# Reshaping an antibody against a carboxymuconolactone decarboxylase-like protein

The surface this antibody covers is mostly helical, with a few connecting loops, and mixes charged, polar and hydrophobic side chains. It belongs to a bacterial carboxymuconolactone decarboxylase-like domain-containing protein.

Target sequence: MKPRMNPYTVAPRTMQALMALQSYVNDCGLEHSLLELVKMRASQINGCAFCLNLHYTEARRQGESELRLQLLNAWRESPLYTARERAALAWTEALTLLAQTRAPDADYAELATHFDELERVNLTMAINTINAWNRIAVGFRSLHPVNE

Starting antibody variable domains: VH: DVQLQESGPSLVKPSQTLSLTCSVTGDSITSTAWSWIRKFPGNRLEYMGYVGRRGYTYYNPSLKSRISITRDTSKNQYYLDLNSVTTEDTATYYCANRLYGYWGQGTLVTVSA VL: DIVLTQSPATLSVTPGNSVSLSCRASQSILGLLHWYQQKSHESPRLLIKAAALLASGIPSRFSGSGSGTDFTLSINSVETEDFGMYFCQQGFSATLTFGGGTKLEIK

Residues are numbered sequentially along each chain, not by an antibody scheme. All structures and binding outcomes here are computed, not measured in the lab. Each mutant is built on the running best, initially the starting antibody, and compared with it.

## Heavy-chain L99R

L99R, in CDR-H3, is predicted to be tolerated but brings no gain, so leucine stays. Leucine rests against target Tyr24 and Asp27, while arginine keeps only Asp27 and forms no salt bridge with it.

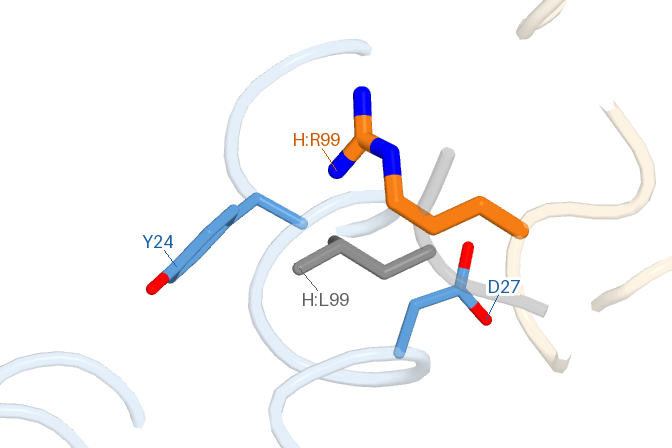
Heavy-chain L99R, with the old side chain in gray, the new one in orange, and target Tyr24 and Asp27 in blue. The close-ups each come from a single predicted structure, whose polar contacts are dashed; only those that persist from model to model count as bonds in the text.

## Light-chain G31T

G31T, in CDR-L1, ranks far worse. Glycine only grazes target Met19, and the threonine cannot be placed reliably, so the contacts offer no explanation.

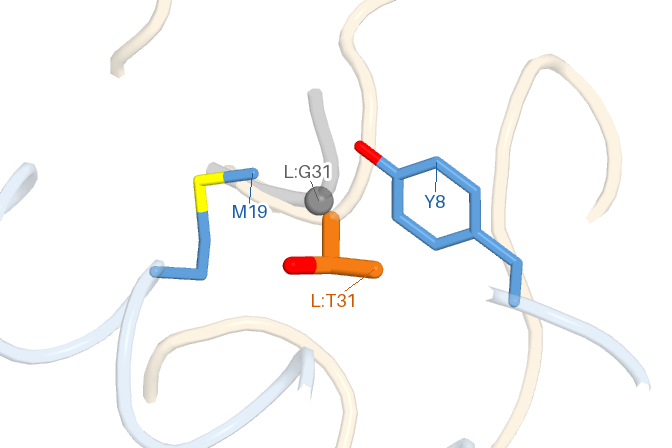
Light-chain G31T near target Tyr8 and Met19.

## Heavy-chain A33L/R98V

A33L/R98V is computed to be favorable and becomes the running best. In CDR-H1, leucine lies against target Asp27 and Gly29, where alanine hardly reached Gly29. In CDR-H3, valine gives up arginine's salt bridge to target Asp27. The added packing may outweigh that loss, but this pair alone cannot assign credit.

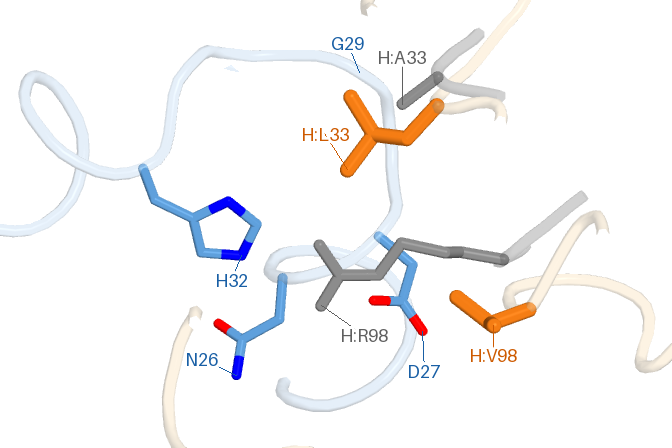
Heavy-chain A33L/R98V with target Asp27, Gly29 and His32.

## Light-chain Q27W/F92T

Q27W/F92T is predicted to be severely damaging. In CDR-L1, tryptophan trades glutamine's hydrogen bond to target Arg61 for contact with Asn147. In CDR-L3, phenylalanine covers target Leu54, His55 and Glu58, whereas threonine just brushes Glu58. Either loss could matter.

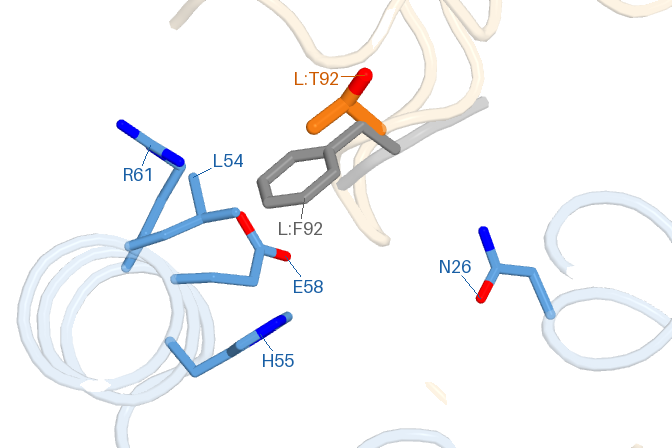
Light-chain F92T with target Leu54, His55, Glu58 and Arg61.

## Heavy-chain V98R

The reversion V98R outperforms the running best in silico and replaces it. Where valine hardly met target Asp27, arginine restores the salt bridge and also hydrogen-bonds to target His32. Heavy-chain A33L is now the only difference from the start, which isolates that leucine as a predicted gain.

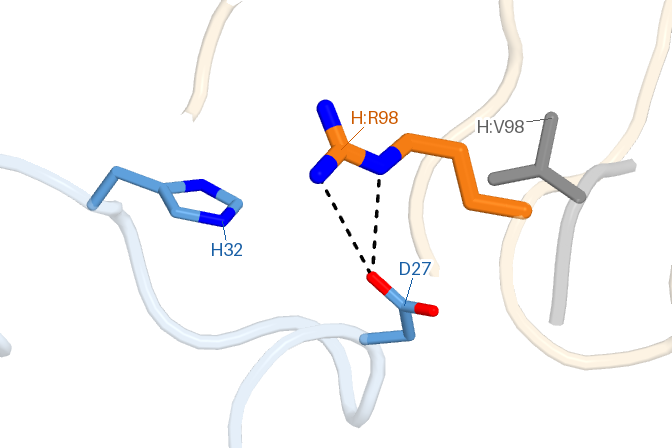
Heavy-chain V98R beside target Asp27 and His32.

## Heavy-chain R54K

R54K, in CDR-H2, ranks about the same and is not kept. Lysine retains the salt bridge to target Glu119 and adds one to Asp116, but loses arginine's hydrogen bond to the target His114 backbone. Either positive side chain seems to suit this acidic patch.

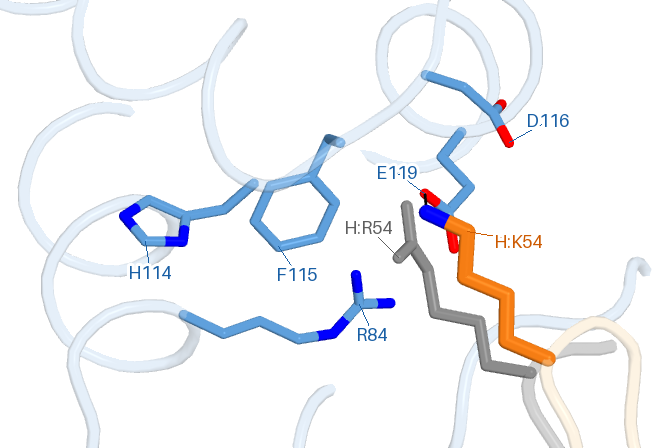
Heavy-chain R54K with target His114, Asp116 and Glu119.

## Heavy-chain L99F / light-chain G91Q

L99F/G91Q underperforms in silico. Phenylalanine meets target Tyr24 and Asp27 as leucine did. Glutamine, in CDR-L3, keeps glycine's backbone hydrogen bond to target Asn26 and adds bonds to Ser23 and Asp27. Light-chain Phe92 loses contact with target Glu58, but the contacts do not clearly explain the decline.

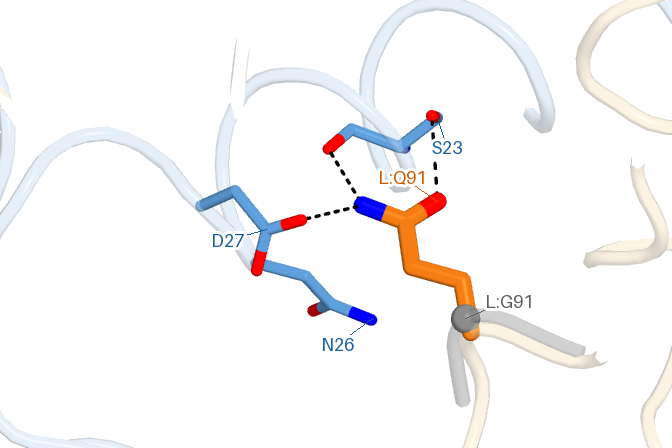
Light-chain G91Q near target Ser23, Asn26 and Asp27.

## Light-chain A94S

A94S, in CDR-L3, is computed to be unfavorable. Serine keeps alanine's contacts and adds hydrogen bonds to target His32 and Gln62, while heavy-chain Arg98 loses its own bond to that histidine. The hydroxyl may compete for a partner already in use, or cost more to bury than it returns.

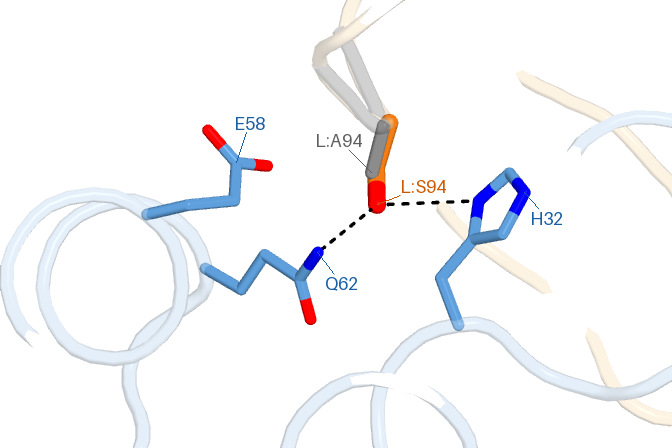
Light-chain A94S among target His32, Glu58 and Gln62.

## Heavy-chain L99F / light-chain F92V

L99F/F92V ranks far worse. The new heavy-chain phenylalanine additionally reaches target Cys28, but the light-chain valine leaves target Leu54 and His55 and only skims Glu58. Light-chain Leu30 also loses target Leu54. Removing the light-chain ring is a plausible cause, though it is not tested alone here.

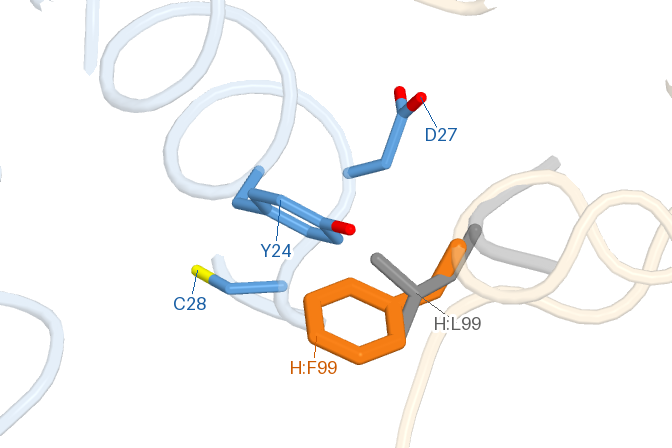
Heavy-chain L99F with target Tyr24, Asp27 and Cys28.

## Heavy-chain L99I / light-chain S93N

L99I/S93N is predicted to be strongly damaging. Isoleucine preserves leucine's contacts, and asparagine, in CDR-L3, keeps serine's hydrogen bond to target Glu58. The losses lie elsewhere: light-chain Ile2 and Gln27 release target Arg61, and light-chain Leu30 leaves target Leu54. This suggests that even conservative mutations can shift how the light chain sits.

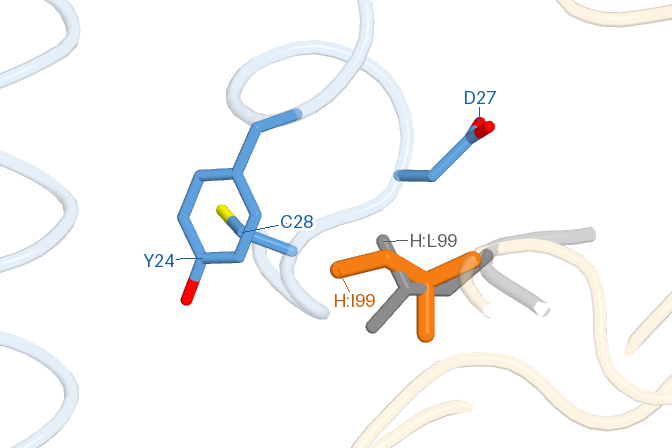
Heavy-chain L99I beside target Tyr24, Asp27 and Cys28.

## Heavy-chain Y50M / light-chain G91P

Y50M/G91P underperforms by a wide margin in silico. The CDR-H2 tyrosine presses against target His32 and hydrogen-bonds to both its side chain and backbone, while methionine scarcely reaches it. Proline, which has no backbone NH, loses glycine's hydrogen bond to target Asn26. Both mutations may contribute.

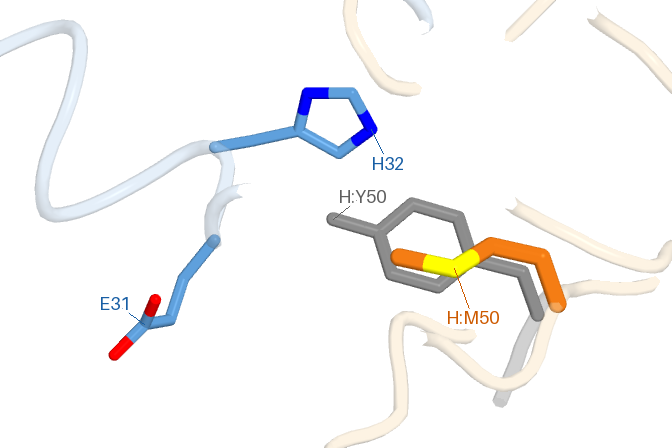
Heavy-chain Y50M near target Glu31 and His32.

## Light-chain F92T

On its own, F92T ranks worse. The ring's packing against target Leu54, His55 and Glu58 shrinks to glancing contact with Asn26 and Glu58. Light-chain Ile2 and Leu30 lose contacts too, so the phenylalanine probably both covers the target helix and steadies its neighbors.

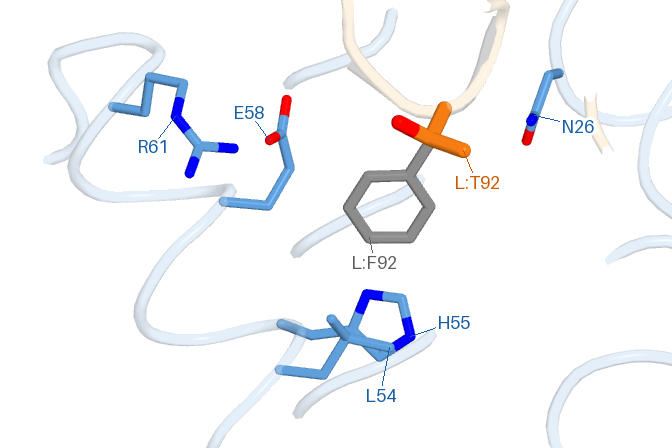
Light-chain F92T with target Asn26, Leu54, His55 and Glu58.

## Light-chain G31L/A94S

G31L/A94S is computed to be highly unfavorable. Leucine reaches target Tyr8, Met15, Gln16 and Met19, far more than glycine did, and serine again bonds to target His32 and Gln62. Heavy-chain Tyr50 and Arg98 each lose a hydrogen bond to that histidine. The drop exceeds that of A94S alone, suggesting that leucine's bulk disturbs the fit.

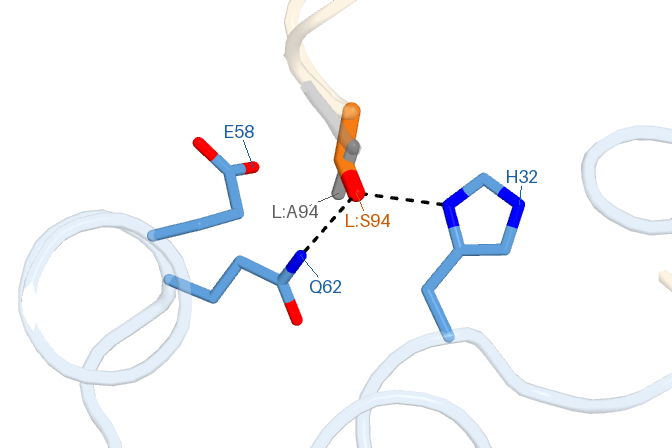
Light-chain A94S with target His32, Glu58 and Gln62.

## Light-chain L30M/G91S

L30M/G91S is predicted to be neutral, leaving the running best unchanged. In CDR-L1, methionine keeps leucine's contacts with target Leu54 and Trp133 and adds Phe50, a reasonable match for this hydrophobic patch. Serine preserves glycine's backbone hydrogen bond to target Asn26.

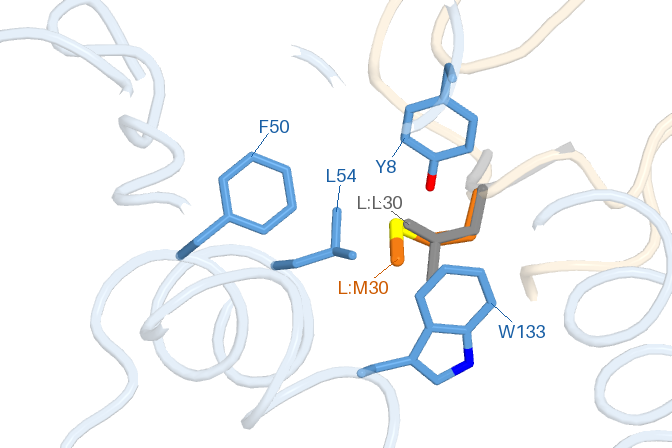
Light-chain L30M near target Phe50, Leu54 and Trp133.

## Heavy-chain R54Y / light-chain H34I

R54Y/H34I ranks much worse. Tyrosine hydrogen-bonds to target Asp116 and Glu119 but cannot form arginine's salt bridge. In CDR-L1, isoleucine loses histidine's faint contact with target Ser23. Heavy-chain Arg98 and Leu99 also shed contacts, so the cause could be the missing charge, a disturbed CDR-H3, or both.

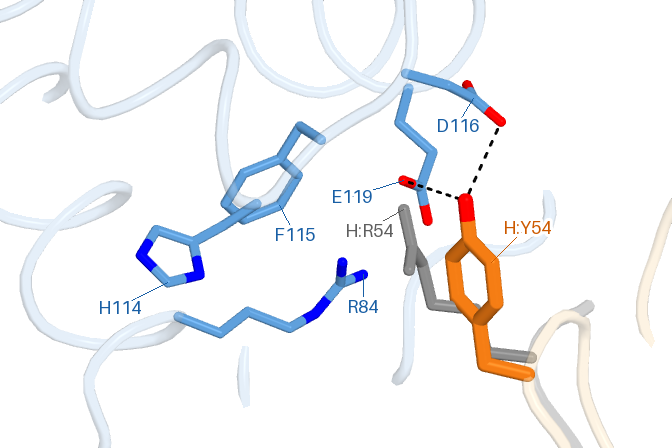
Heavy-chain R54Y with target Arg84, Asp116 and Glu119.

## Light-chain S28I/G91S

S28I/G91S is predicted to be advantageous, and both mutations join the running best. In CDR-L1, isoleucine settles against target Phe50, where serine only grazed Leu54. The new light-chain Ser91 keeps the backbone bond to target Asn26. Hydrophobic packing is the likelier source of the gain, although neither mutation is tested alone.

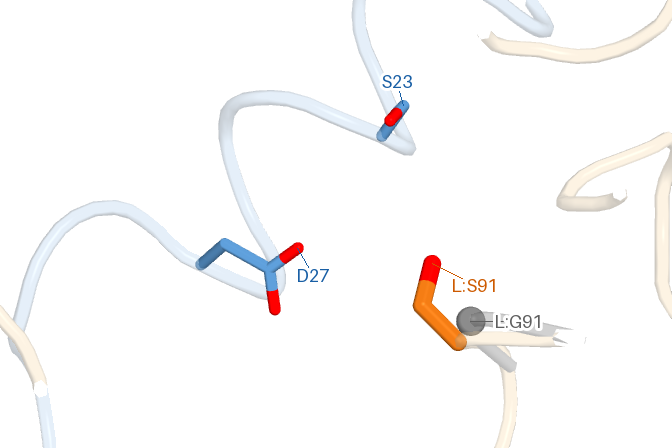
Light-chain G91S beside target Ser23 and Asp27.

## Heavy-chain L33T / light-chain G31D

L33T/G31D underperforms sharply in silico and is dropped. Threonine retains little of leucine's contact with target Asp27 and Gly29. Aspartate puts a charge against target Tyr8 and Met19, and light-chain Ala50 loses its backbone bond to target Gln16. Lost packing and an awkwardly placed charge are both plausible causes.

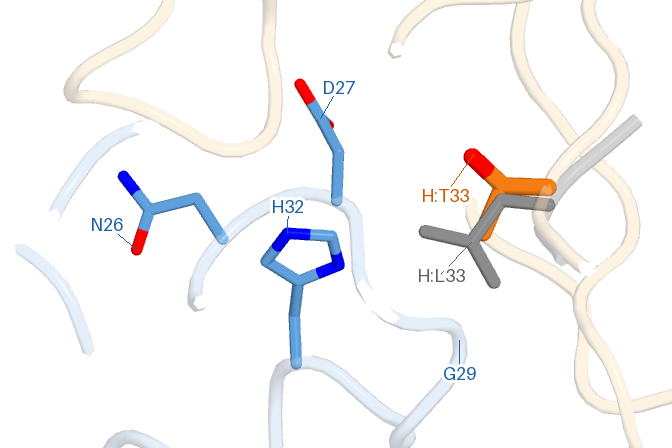
Heavy-chain L33T with target Asp27, Gly29 and His32.

## The final design

The overall best carries heavy-chain A33L and light-chain S28I/G91S. It ranks far better than the start, and its interface is predicted with confidence.

Final sequences: VH: DVQLQESGPSLVKPSQTLSLTCSVTGDSITSTLWSWIRKFPGNRLEYMGYVGRRGYTYYNPSLKSRISITRDTSKNQYYLDLNSVTTEDTATYYCANRLYGYWGQGTLVTVSA VL: DIVLTQSPATLSVTPGNSVSLSCRASQIILGLLHWYQQKSHESPRLLIKAAALLASGIPSRFSGSGSGTDFTLSINSVETEDFGMYFCQQSFSATLTFGGGTKLEIK

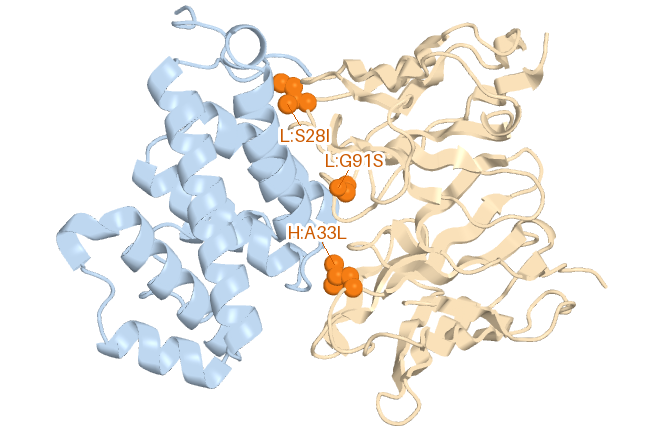
The final complex, with the target in pale blue, the antibody in pale orange, and side chains that differ from the start as orange spheres.

## What this target wants from a binder

On the heavy chain, the predictions favor hydrophobic Leu33 against target Asp27 and Gly29, and positive Arg98 linking target Asp27 and His32. Heavy-chain Tyr50 offers that histidine a ring and a hydroxyl, and heavy-chain Leu99 covers target Tyr24. The acidic target Asp116 and Glu119 are met by heavy-chain Arg53 and either arginine or lysine at position 54.

On the light chain, they favor aromatic Phe92 over target Leu54, His55 and Glu58, and probably hydrophobic side chains at positions 28 and 30 facing target Phe50, Leu54 and Trp133. Glycine or serine suits light-chain position 91, whose backbone bonds to target Asn26. Polar light-chain Gln27 and Ser93 hold target Arg61 and Glu58.

The predictions argue against shrinking light-chain Phe92, adding a hydroxyl at light-chain Ala94, or replacing light-chain Gly31, where every mutant ranks far worse. Glutamine and proline at light-chain position 91 are also suspect, though seen only in pairs. Several mutants gain contacts and still rank worse, so judge each new contact alongside what it displaces.